Engineer: The target is a ricin B lectin domain-containing protein from Agaricomycetes.

Target sequence: MPIATGLYIIKNVKQTNIAALADPNDGSPLAANARSYGDDEKWNVSLLGNGKYTIRNLQQASFANAGNRASAGATVEGRAQQQQWEIQETRVKGQYTIATTDSRIYWGLADDQPGTPIELSTSATDTRNWWSFERA

Starting nanobody, numbered sequentially: QVQLQESGGGLVQAGGSLRLSCAASGSISRIYMMDWDRQAPGKQRELVATILSSGRTKYADSVKGRFTISRDNAKNTVYLQMNSLKPEDTAVYYCNALIEAIGEPAYDYWGQGTQVTVSS

Predicted structure:
């Protein structure tokens, strides 16, 4: 089922931490923390007419963006410039990958430590690269 | 039913100014942010300016120093003051807002758009 446009908390399946953006400046990294219920962990996820998504932090108004021609290991950052993402349900209902549209490299979270950056990773089947979307 | 309505578009000579308005109406609980986007023929829609509920503003590089977003919270209305207009500013300008209607989760709402044409 495609994710409908709305306001969400984005939770890592493996690590359970929540995607957040603490800094409004272009190039600031997305990172994951334990849930704090702050607006910095709430995301406007918008389904576009071409089936892709934008993902925008509620507190900072920045878009999640990995830049042009992103490669594995690149950090997902907040920027004023939007980037489109593919959000696809995995083989497990309610769990999704979030990928670059051209190279299919996935948002991933390496561990459960507070502040671990969200970085692009190549595995579509690693649950560290899987996310759930909870209505905020 | 929440609706957004833009106004203030039109034809203007290069170097001139226009002020766009976007009024939000309906059963509104909370407005998180309001944007101006634009789309020129044959181009992708781009974000031009944002104002958050806190009053913080952000601008596309292409309009910084020329465009100013502001709002009137009593009227649920946002404005885009566009100065020093250039032919490349020609586009349909859309109002977009993240709004929580009473009894509903937050959603994006879009206006119908207003045409701005800048002649050389």
């Amino acid at each position: 089922m495609p994710i409908a446009t709305g306001l969400y908390i984005i939770k890592n399946v493996k690590q359970t931490n929540i995607a957040a953006l603490a800094d409004p400046n272009d190039g600031s990294p997305l990172a994951a923390n334990a849930r704090s219920y702050g607006d910095d962990e709430k995301w406007n996820v918008s389904l576009l007419g071409n089936g892709k998504y934008t993902i925008r932090n509620l507190q900072q108004a920045s878009f999640a963006n990995a830049g042009n021609r992103a490669s594995a290991g690149a950090t997902v950052e907040g920027r004023a410039q939007q980037q489109q993402w593919e959000i696809q349900e995995t083989r497990v209902k309610g769990q999704y990958t979030i990928a670059t549209t051209d190279s299919r490299i996935y948002w991933g979270l390496a561990d459960d430590q507070p502040g671990t950056p969200i970085e692009l990773s190549t595995s579509a089947t690693d649950t560290r690269n899987w996310w759930s979307f909870e209505r905020a | 039913q929440v609706q957004l309505q833009e106004s203030g578009g039109g034809l203007v000579q290069a170097g001139g100014s226009l002020r766009l308005s976007c009024a939000a109406s309906g059963s509104i609980s909370r407005i998180y942010m309001m944007d101006w986007d634009r789309q020129a023929p044959g181009k992708q829609r781009e974000l031009v300016a944002t104002i958050l509920s806190s009053g913080r503003t952000k601008y596309a590089d292409s309009v910084k120093g020329r465009f100013t977003i502001s709002r009137d919270n009593a009227k649920n209305t946002v404005y885009l003051q566009m100065n020093s207009l250039k032919p490349e500013d020609t586009a349909v300008y859309y109002c977009n807002a993240l709004i929580e209607a009473i009894g509903e989760p937050a959603y994006d709402y879009w206006g119908q758009g207003t045409q701005v044409t800048v002649s050389s």

Analyst: All structures and effects on the binding interface discussed here are computational predictions, not measurements.

Engineer: The first trial is D108W, in the binder's CDR3. What does Asp108 touch?

Analyst: That is unknown, because the starting design has no reliable placement on the target. The substitution is expected to hurt. The variant is not reliably placed either, so contacts cannot explain why.

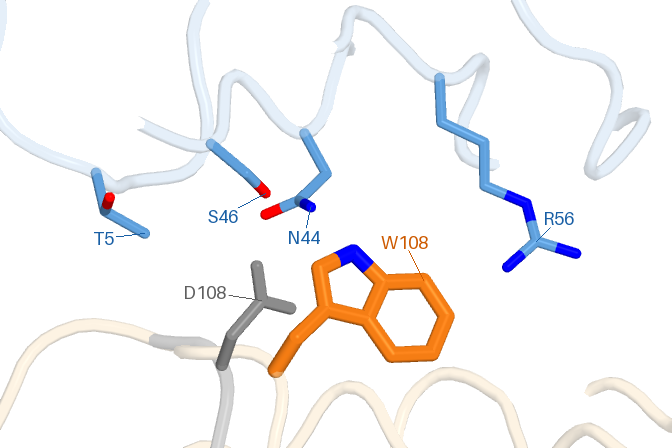
D108W near target Thr5, Asn44, Ser46 and Arg56, with the old side chain gray, the new one orange and target residues blue. Only one of the repeated predictions is pictured each time, with dashes for its possible hydrogen bonds; the text goes by what most predictions agree on, which may be fewer bonds.

Engineer: What about D35E+L52A, lengthening an acid in CDR1 and trimming a leucine in CDR2?

Analyst: Neither original residue has known partners. The pair is a predicted loss, with the pose still uncertain and the two effects inseparable.

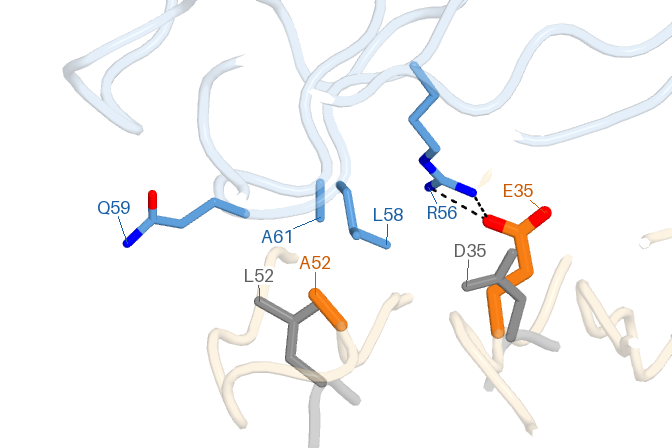
D35E+L52A with target Arg56, Leu58, Gln59 and Ala61.

Engineer: And L98G, removing a CDR3 side chain?

Analyst: Leu98's contacts are undefined, and predicted binding is reduced. Glycine may loosen the loop, but there is no dependable pose to support that.

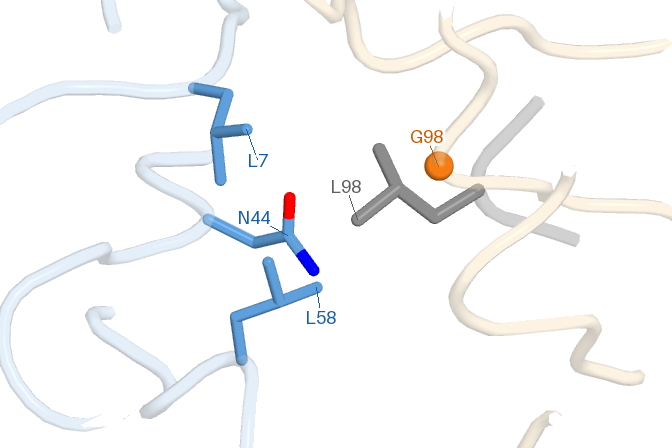
L98G with target Leu7, Asn44 and Leu58.

Engineer: M33V+A106V puts valines in CDR1 and CDR3.

Analyst: Met33 and Ala106 have no established contacts. Together the substitutions are predicted to weaken binding, and the unsettled placement offers no reason.

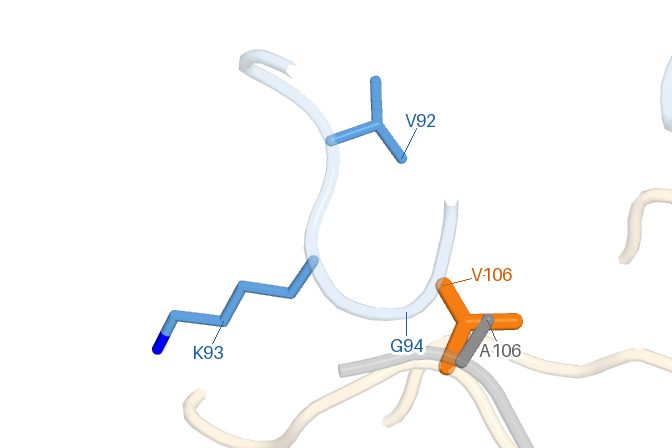
A106V with target Val92, Lys93 and Gly94, the old binder laid onto the new pose.

Engineer: Suppose the glycine comes with a positive charge in CDR3, as L98G+Y107R?

Analyst: Tyr107's partners are as uncertain as Leu98's. This is expected to hurt, and no clear pose emerges. L98G is unfavorable alone, so the arginine need not be responsible.

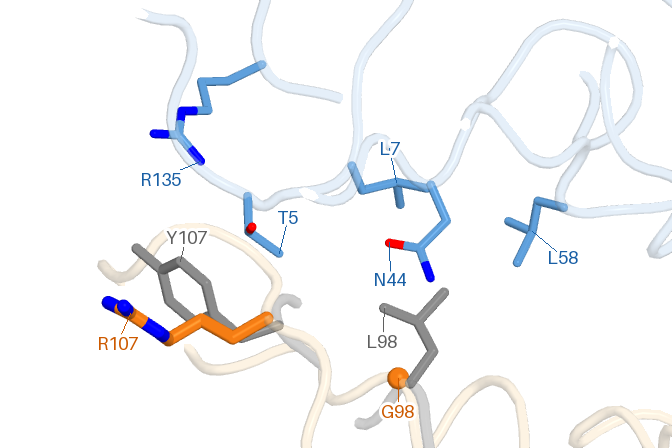
L98G+Y107R with target Thr5, Leu7, Asn44, Leu58 and Arg135.

Engineer: How does Y32S fare in CDR1?

Analyst: Tyr32 cannot be assigned contacts, and replacing it gives a predicted loss. Serine offers much less surface than an aromatic ring, though the docking remains too doubtful to confirm that cause.

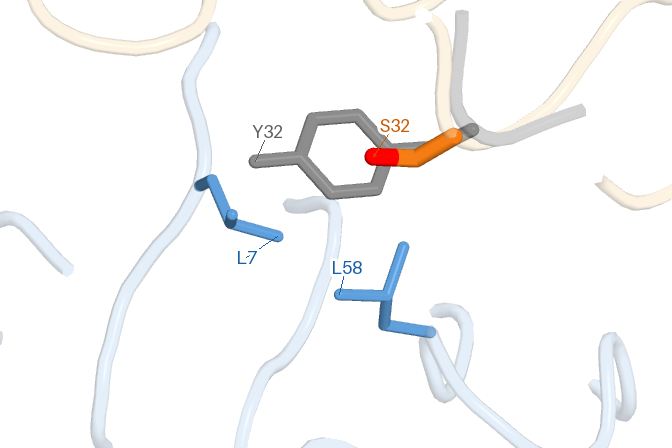
Y32S with target Leu7 and Leu58.

Engineer: Next door, M33N swaps a nonpolar side chain for an amide.

Analyst: Met33 still has no known partners. Predicted binding is reduced, without a trustworthy pose to explain it.

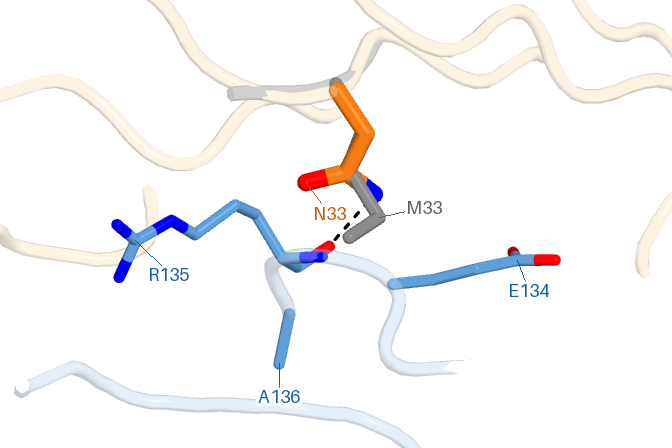
M33N with target Glu134, Arg135 and Ala136, the old binder laid onto the new pose.

Engineer: R56S+A106Y removes a charge from the binder's CDR2 and adds a ring to CDR3.

Analyst: Both old residues lack defined contacts. The combination is predicted to weaken binding. Placement stays ambiguous, and either substitution could be responsible.

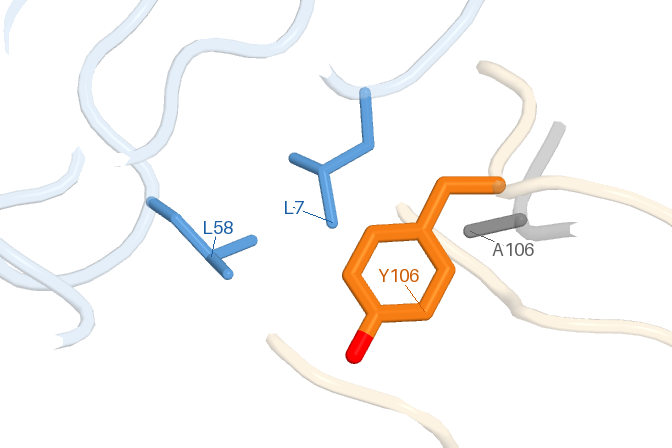
A106Y with target Leu7 and Leu58.

Engineer: What does K58G do in CDR2?

Analyst: What the binder's Lys58 touches is unresolved. Removing its side chain is expected to hurt, and the model again gives no usable contacts.

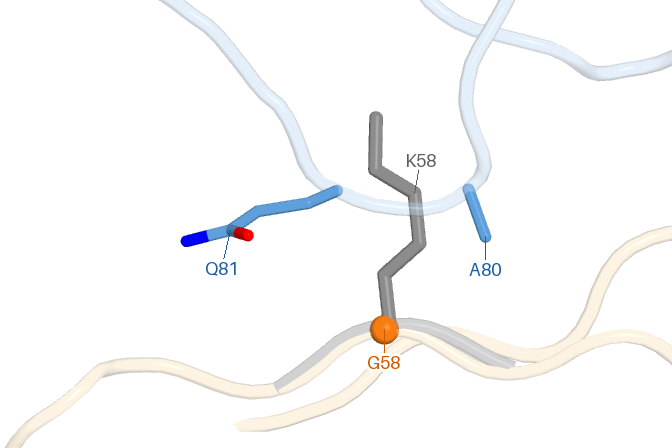
K58G with target Ala80 and Gln81, the old binder laid onto the new pose.

Engineer: And D35W, replacing the CDR1 acid with a large aromatic?

Analyst: Asp35 has no assignable partners. The result is a large predicted gain, making this the best design so far. The nanobody now adopts a definite pose, although Trp35 only grazes target Asn44 and Arg56. Such light contact hardly explains the effect. Tryptophan may support the surrounding loops, or remove a charge that is costly to bury.

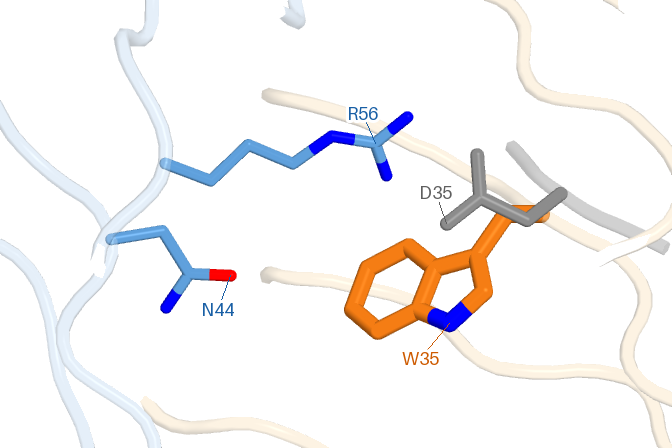
D35W with target Asn44 and Arg56.

Engineer: With Trp35 kept, what happens with L52F+D108S?

Analyst: Binder Leu52 rests against target Gln59 and Ala61. Binder Asp108 lies against target Thr5 and hydrogen-bonds to Asn44 and Ser46. Changing both is predicted to weaken binding greatly, and the defined pose disappears. Phenylalanine may crowd the target loop, or serine may be too short to keep those hydrogen bonds. This trial cannot distinguish the two.

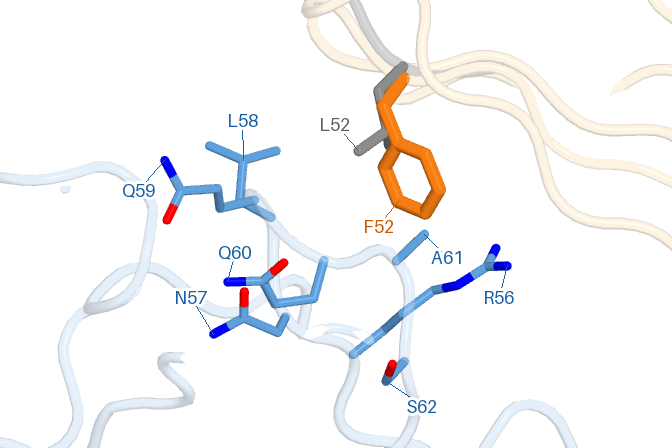
L52F with target residues Arg56 through Ser62, the variant laid onto the earlier design's pose.

Engineer: What about L52N on the same Trp35 design?

Analyst: It replaces the leucine lying against target Gln59 and Ala61, and predicted binding is greatly improved. Asn52 hydrogen-bonds to the backbone of target Leu58 and Gln59. An amide of about leucine's size probably suits this loop because it satisfies exposed backbone groups.

Elsewhere, Trp35 now presses against target Arg56, while binder Thr50 stops doing so, and binder Lys58 loses a hydrogen bond to the backbone of target Gln60. Asn52 joins Trp35 in the best design so far.

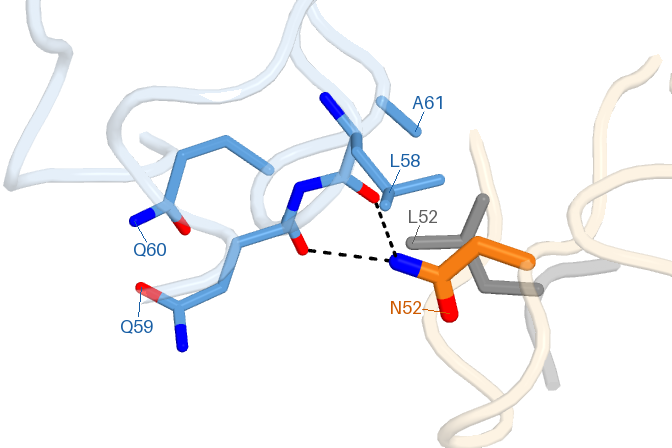
L52N with target Leu58, Gln59, Gln60 and Ala61.

Engineer: From there, how does K58I+Y107S do?

Analyst: Binder Lys58 hydrogen-bonds to the target's Pro24 backbone and Ser62, and sits against Ala61. Binder Tyr107 just brushes target Thr5 and Arg135. The pair is expected to help, and both substitutions carry forward.

Ile58 nestles against target Ala61, Ser62 and Ala80, while Ser107 skims Thr5 and Gly6. Binder Thr50 regains its packing with target Arg56 as Trp35 loses its own, and Leu98 no longer packs with target Leu7. A compact nonpolar side chain may fit those small residues better than lysine, but neither substitution is tested alone.

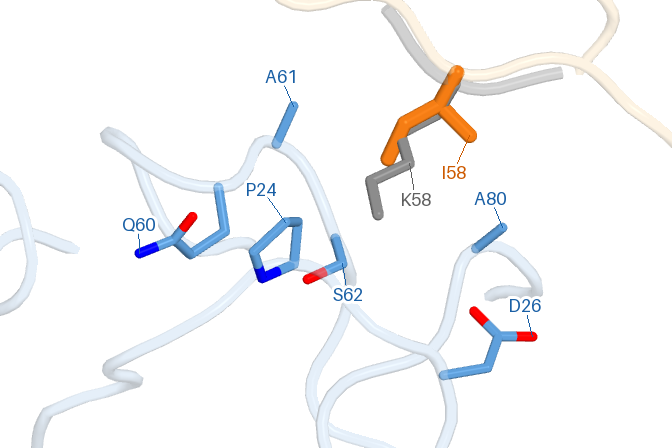
K58I with target Pro24, Asp26, Gln60, Ala61, Ser62 and Ala80.

Engineer: P105D then puts an acid in CDR3.

Analyst: Pro105 leans on target Arg135, and predicted binding is essentially unchanged. Asp105 keeps that contact and adds a salt bridge. The cost of stripping water from the charges, or losing proline's rigidity, may cancel the benefit. Proline stays.

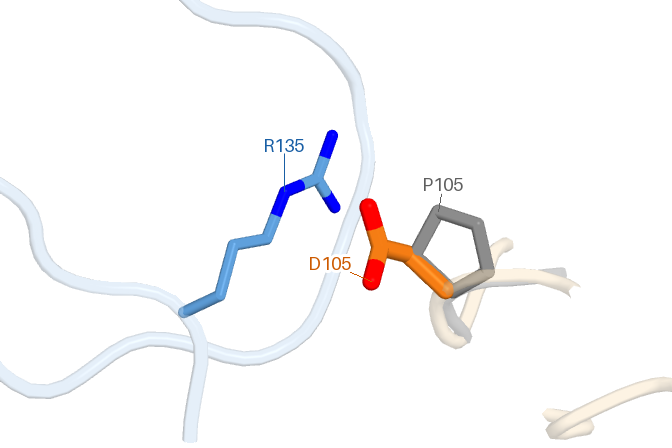
P105D with target Arg135.

Engineer: And an acid elsewhere in CDR3, L98E?

Analyst: Leu98 sits against target Asn44. The substitution brings a large predicted loss, and the nanobody no longer docks convincingly. Glutamate probably puts an unpaired charge where nonpolar packing is preferred, which also fits the earlier loss with glycine. Leucine stays.

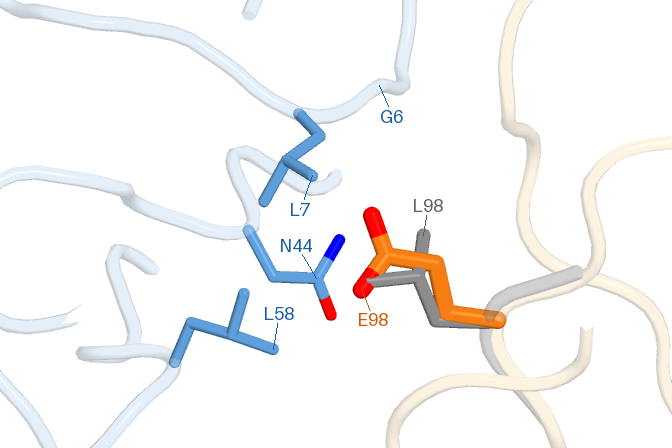
L98E with target Gly6, Leu7, Asn44 and Leu58, the variant laid onto the earlier design's pose.

Engineer: Which design is best overall?

Analyst: D35W+L52N+K58I+Y107S, with a confidently modelled interface and a large predicted gain over the start.

Its sequence: QVQLQESGGGLVQAGGSLRLSCAASGSISRIYMMWWDRQAPGKQRELVATINSSGRTIYADSVKGRFTISRDNAKNTVYLQMNSLKPEDTAVYYCNALIEAIGEPASDYWGQGTQVTVSS

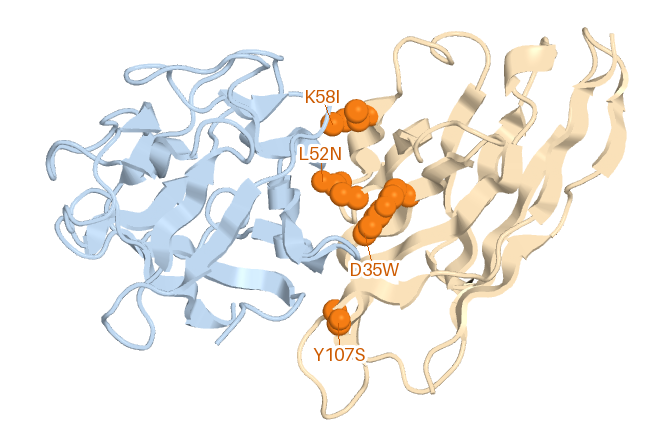
The final complex, with the target pale blue, the binder pale orange and side chains differing from the start as orange spheres.

Engineer: So what does this target want from a binder?

Analyst: The predictions favor tryptophan at binder position 35, despite its sparse contacts, and a small amide at 52 to bond with the backbone of target Leu58 and Gln59. They also favor isoleucine at 58, against target Ala61, Ser62 and Ala80, though only alongside serine at 107.

Retained residues supply the rest of the modelled interface. The binder's aromatic Tyr32 covers target Leu7 and Leu58, and its nonpolar Met33 covers target Arg56 and Leu58. Framework Leu47 meets target Phe63, Thr50 hydrogen-bonds to target Arg56, and the binder's own Arg56 lies against target Pro24 and Gln60. In CDR3, Leu98 and Asp108 engage target Asn44, the aspartate also bonding to Ser46, while Pro105 and the Ala106 backbone hold target Arg135.

The predictions argue against glutamate at 98 and against combining phenylalanine at 52 with serine at 108. Glycine at 58 or 98, serine at 32, asparagine at 33 and tryptophan at 108 also look unfavorable, although that evidence comes from designs without reliable poses. An added salt bridge to target Arg135 from position 105 offers no predicted advantage.